# Designing a minibinder for a DUF5817 protein

The target is a DUF5817 domain-containing protein from Nitrososphaerota.

Target sequence: MGRLYRIVRCSSCGNLQITSARKRFRCVRCGAVQDVSSVKPLYATEDSRRARMVLAELKSRGRISGFRKPAGMKRG

Starting binder sequence: SEDEEELIGQEMVYRLHKAIGSPEEAARAVREVHRKYGRSPEELGRRANDVMPENGLDELKRMIRRRLEEALRLNPDEAVRRFLRAL

Every structure and outcome here is a computed prediction, and none comes from a measurement.

## Helices 1 and 3 along the target's strands

Does Q10L push the starting binder's predicted affinity up or down?

Result: Down, by a lot. In binder helix 1, Q10 hydrogen-bonds to target T19 and the backbone of R26 while resting against F25, R26 and V28. Leucine still touches R26 and V28, but its side chain cannot hydrogen-bond, which probably leaves polar target groups without a partner. The starting design remains the running best.

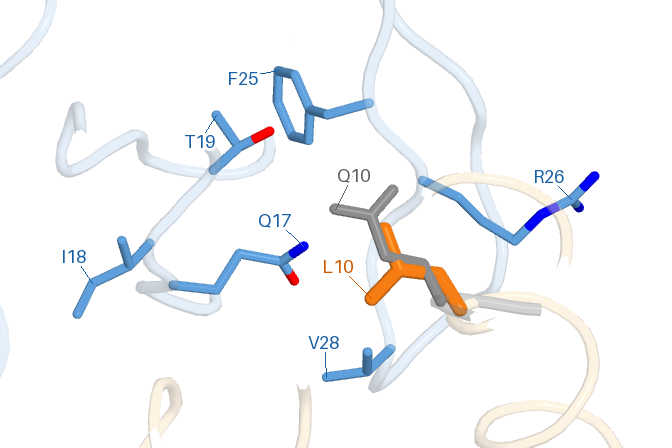
Q10L near target T19, F25, R26 and V28, with the old side chain gray, the new one orange and target residues blue. In every panel, a dashed line is a polar contact in that particular model; some don't hold up in repeat predictions, and the text doesn't count them.

Would the D3F candidate be expected to bind less well than the running best?

Result: Yes, far less well. Near the start of helix 1, binder D3 lies against target A21 and R22 and hydrogen-bonds to the backbone of R22 and K23. A phenyl ring cannot make those bonds. That may explain the drop, but the candidate has no reliable modelled placement, so its contacts are unknown.

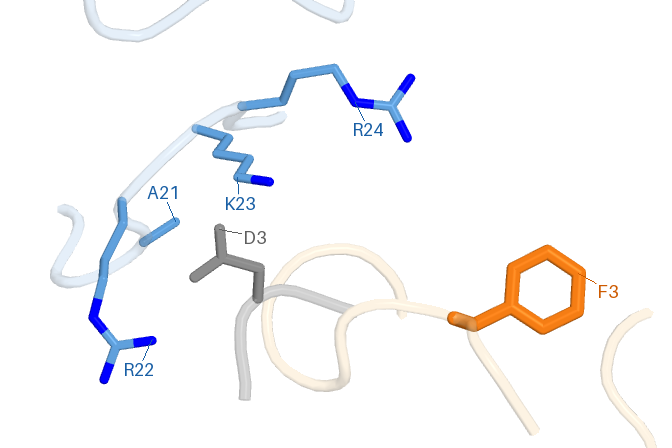
D3F laid onto the earlier design's pose, beside target A21, R22, K23 and R24.

Is N55I a predicted improvement over the running best?

Result: No, it is a large step backward. Binder N55, in helix 3, touches target Q17 and I18 and hydrogen-bonds to the I18 backbone. Isoleucine trades all this for contact with target V28, apparently a poor substitute for an amide paired with the strand's backbone.

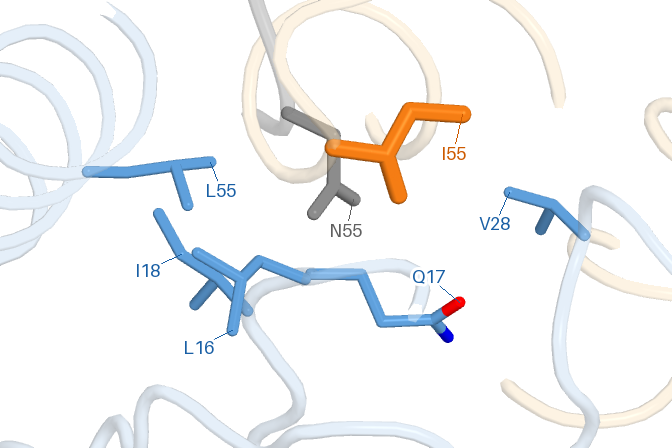
N55I with target Q17, I18 and V28.

Which way does D3Q move the predicted affinity?

Result: Sharply down. Glutamine still finds the target backbone, but at K23 and R24, and it leaves A21 and R22 behind. Hydrogen bonding alone seems insufficient here: aspartate's short reach, its negative charge, or both may suit this basic loop.

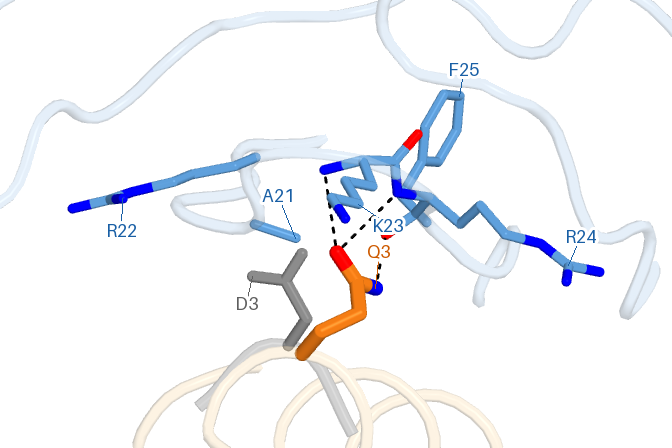
D3Q beside the target stretch from A21 to F25.

Would N55Y be expected to bind less well than the running best?

Result: Yes, much less well. Tyrosine keeps the contacts with target Q17 and I18, including the bond to the I18 backbone, and adds contact with V28 and a backbone hydrogen bond to K59. Binder P53 loses its bond to target R52, but the contacts do not clearly explain so large a drop.

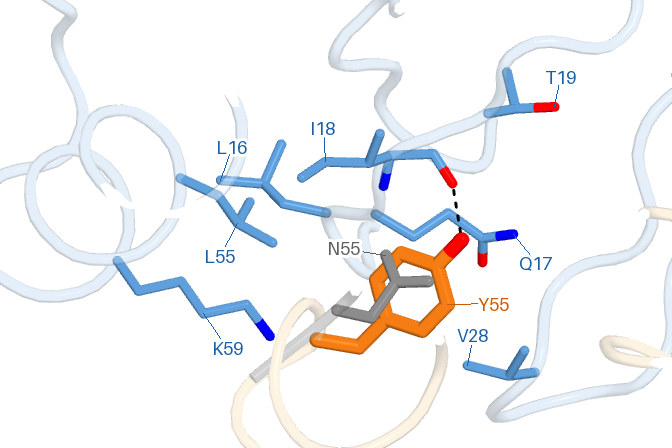
N55Y among target Q17, I18, V28 and K59.

Does V13L improve on the running best in predicted binding?

Result: No, it is a step backward. Either side chain at this helix 1 position touches target V28, but with leucine the binder shifts. Contacts rearrange elsewhere, with binder E6 no longer resting on target S20 and binder E54 moving from target Y5 to R52. The longer side chain may not fit the original arrangement.

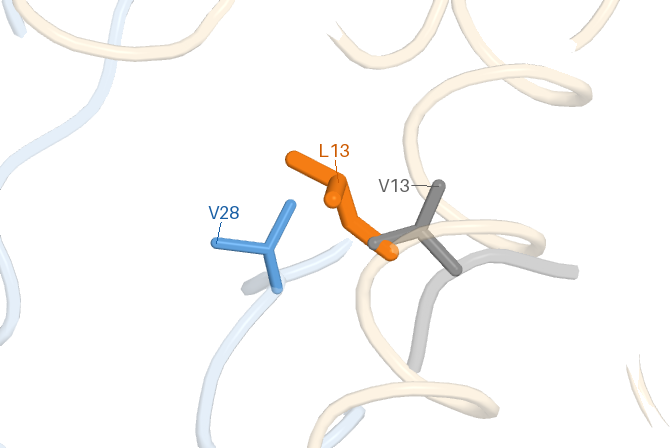
V13L opposite target V28.

Does D3Y raise or lower the computed affinity?

Result: It lowers it greatly. Tyrosine touches target A21 and K23 but makes none of aspartate's hydrogen bonds to the loop backbone. Aromatic bulk seems unable to replace that polar fit.

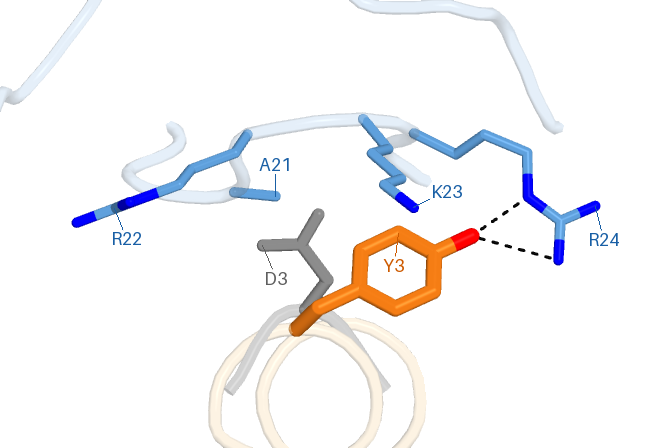
D3Y next to target A21, R22, K23 and R24.

Is the L7K candidate predicted to bind less well than the running best?

Result: Yes, far less well. Binder L7, in helix 1, sits against target R24, F25 and R26, whereas lysine only grazes R26. Leucine can cover the nonpolar portions of this strand. Lysine gives up that packing and brings a positive charge near the arginines, both likely costs.

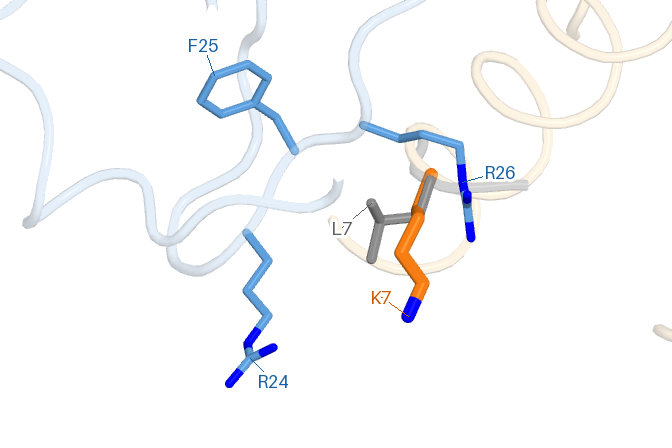
L7K with target R24, F25 and R26.

Is E11W an improvement in modelled binding?

Result: No, it is a major setback. Binder E11, a helical turn beyond L7, forms a salt bridge with target R26. Tryptophan still lies against that arginine but cannot balance its charge, suggesting that the charge pairing is what matters here.

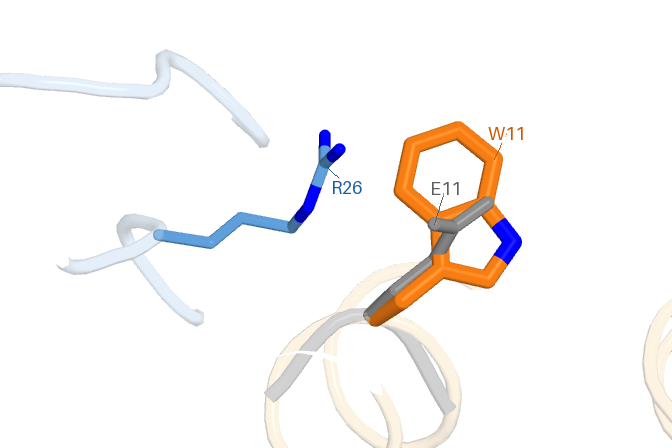
E11W beside target R26.

Would you expect D3E to push predicted affinity up or down?

Result: Down, and steeply. Glutamate keeps the charge, the contacts with target A21 and R22, and the bond to the R22 backbone, but loses the bond to K23. Some packing elsewhere goes too, including binder N55 against target I18. Since the side chain is only one methylene longer, aspartate's exact reach appears important. No change has been carried forward so far.

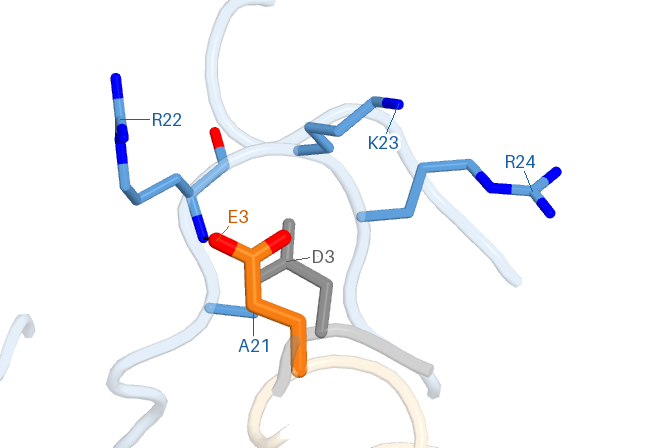
D3E alongside target A21, R22, K23 and R24.

## Around target V28 and I18

Would H17W be expected to bind less well than the running best?

Result: No, it is predicted to bind far better. Binder H17, farther along helix 1, only brushes target V28. Tryptophan settles against both V28 and R29, and its broad ring probably buries surface that histidine leaves exposed. The bond from binder P53 to target R52 disappears here too, so it seems dispensable. H17W is carried forward into the running best.

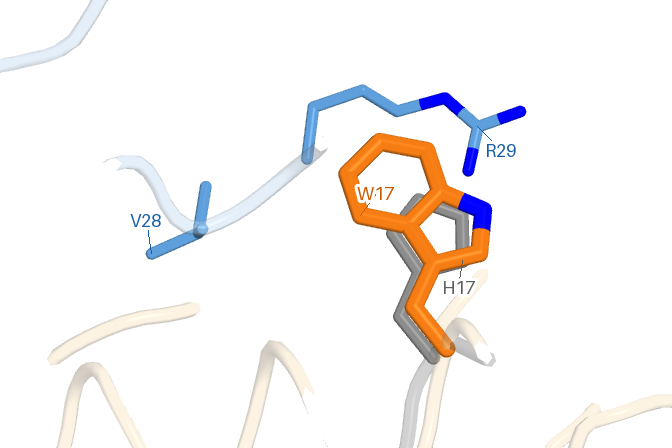
H17W with target V28 and R29.

Is adding E54L a predicted improvement over the running best?

Result: Yes, an improvement. In the running best, binder E54 in helix 3 touches only target I18, while leucine reaches both Y5 and I18. A nonpolar side chain plausibly suits this aromatic and aliphatic patch better than a carboxylate does. The running best now carries H17W and E54L.

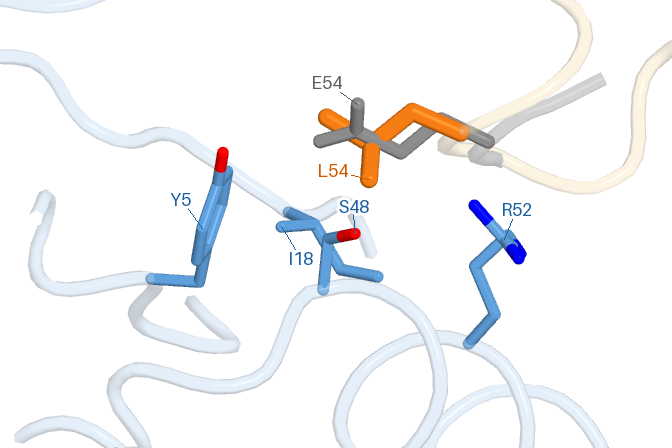
E54L near target Y5, I18, S48 and R52.

## Helix 1 and the target's loops

Does E6N send the predicted affinity up or down?

Result: Down. Binder E6 rests on target T19 and S20, hydrogen-bonds to both, and also bonds to the backbone of S20 and A21. Asparagine retains only a bond to S20. Being shorter and neutral, it probably cannot engage this cluster of hydroxyl and backbone groups as glutamate does.

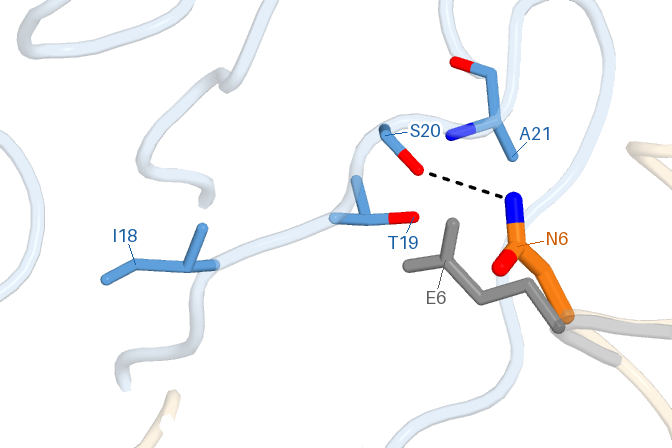
E6N beside target T19, S20 and A21.

Would the V13F candidate bind less well than the running best, by prediction?

Result: Yes, much less well. Phenylalanine keeps contact with target V28 and reaches target F67, but binder W17 loses its hold on V28 and R29. Binder positions 13 and 17 are a helical turn apart, so the ring may crowd out the tryptophan. Together with V13L, this suggests that room at position 13 is limited.

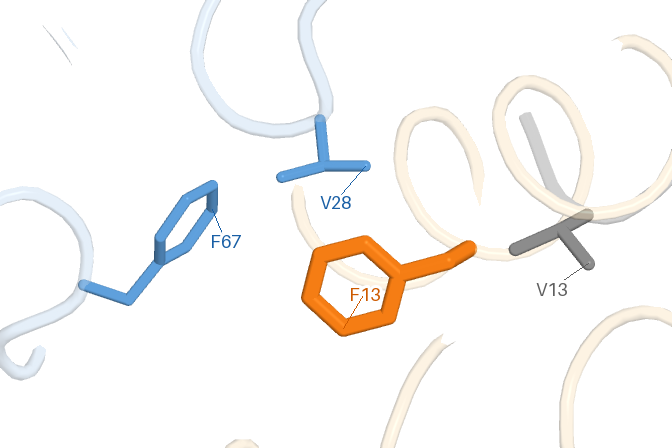
V13F with target V28 and F67.

## The binder's N-terminus, helix 3 and the adjoining loop

Does L57V improve predicted binding over the running best?

Result: No, it loses ground. Binder L57 sits in a loop and lightly touches target V28, while valine lightly touches target K59. Nearby, binder N55 loses its hydrogen bond to the target I18 backbone, so the cost may be indirect, through the positioning of this neighbor.

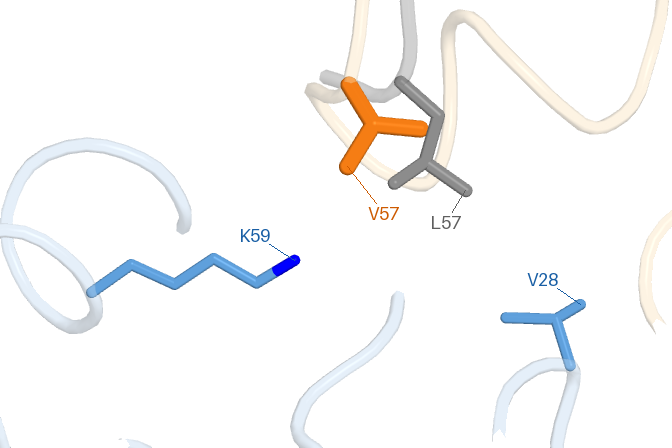
L57V near target V28 and K59.

Does E2R move the computed affinity up or down?

Result: In neither direction, it seems. In the running best, binder E2 forms a salt bridge with target R3. Arginine puts a like charge near target R3 and R22, yet it also rests against R3 and hydrogen-bonds to the S20 backbone. These effects may cancel, or the position may matter little. The change is not kept.

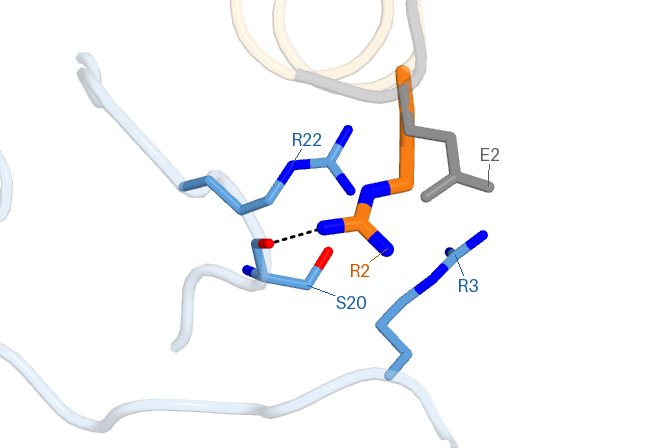
E2R among target R3, S20 and R22.

Would E2D be expected to bind less well than the running best?

Result: No, about as well. Aspartate loses the salt bridge to target R3 and makes no lasting contact in its place. This suggests that the bridge at the helix tip contributes little, unlike the one from binder E11. The running best keeps E2.

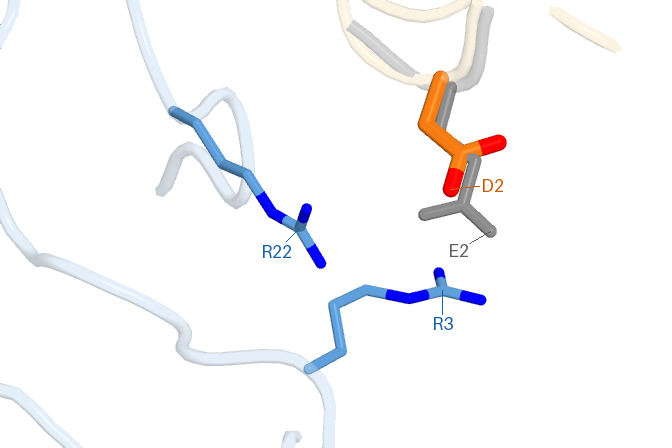
E2D with target R3 and R22.

Is L57K a predicted improvement over the running best?

Result: No, it is a large step backward. Leucine's faint contact with target V28 disappears, and lysine finds no stable partner. So small a difference in contacts does not explain the outcome, though leucine may help shape the binder's loop.

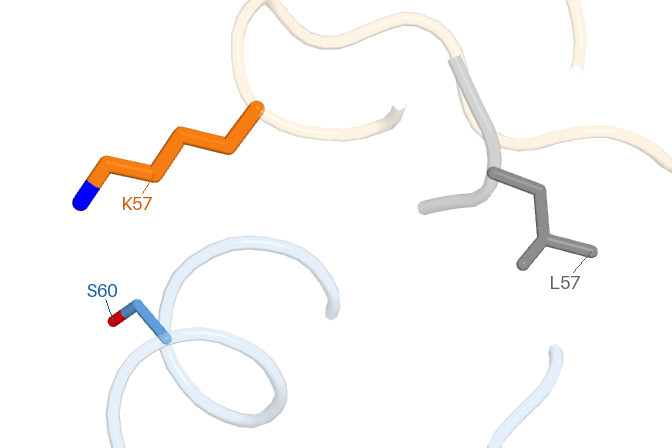
L57K with target S60, the old binder laid onto the new pose.

Does L54A push predicted affinity up or down?

Result: Down. Where binder L54 lies against target Y5 and I18, alanine only skims I18, R52 and L55. This suggests that leucine's nonpolar bulk is useful in itself, beyond removing the original glutamate's charge. L54 stays.

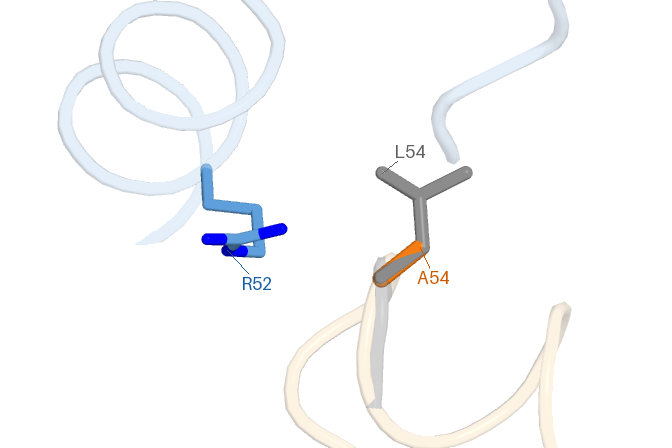
L54A with target R52, the old binder laid onto the new pose.

## What the target wants at its interface

The best design overall carries H17W and E54L. It is predicted to bind far better than the starting design, and its interface is modelled with confidence.

Final binder sequence: SEDEEELIGQEMVYRLWKAIGSPEEAARAVREVHRKYGRSPEELGRRANDVMPLNGLDELKRMIRRRLEEALRLNPDEAVRRFLRAL

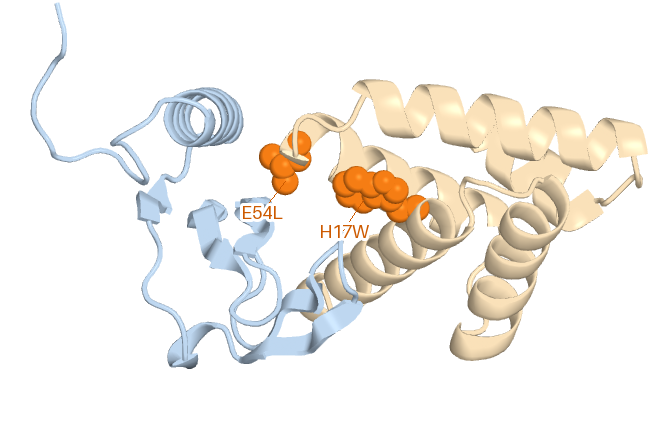
The whole final complex, with the target pale blue, the binder pale orange and the side chains changed by H17W and E54L as orange spheres.

The predictions favor precisely fitted polar side chains along the target's exposed backbone. These are aspartate at binder position 3 for target R22 and K23, glutamate at 6 for T19 through A21, glutamine at 10 for R26, and asparagine at 55 for I18. Glutamate at binder position 11 supplies the countercharge for target R26.

Around these, the predictions favor nonpolar packing. Binder L7 covers target R24 through R26, a compact V13 meets V28, a broad W17 spans V28 and R29, and L54 lies on Y5 and I18. Binder Y14 contacts target V28 through G31, though no candidate tests it. Leucine is preferred at binder position 57 despite its slight contact, while position 2 tolerates both replacements tried.

The predictions argue against exchanging the fitted polar residues for hydrophobic or aromatic ones, and even against close substitutes such as D3E. They also disfavor enlarging binder position 13, shrinking 54 or 57, and placing lysine at 7 or 57.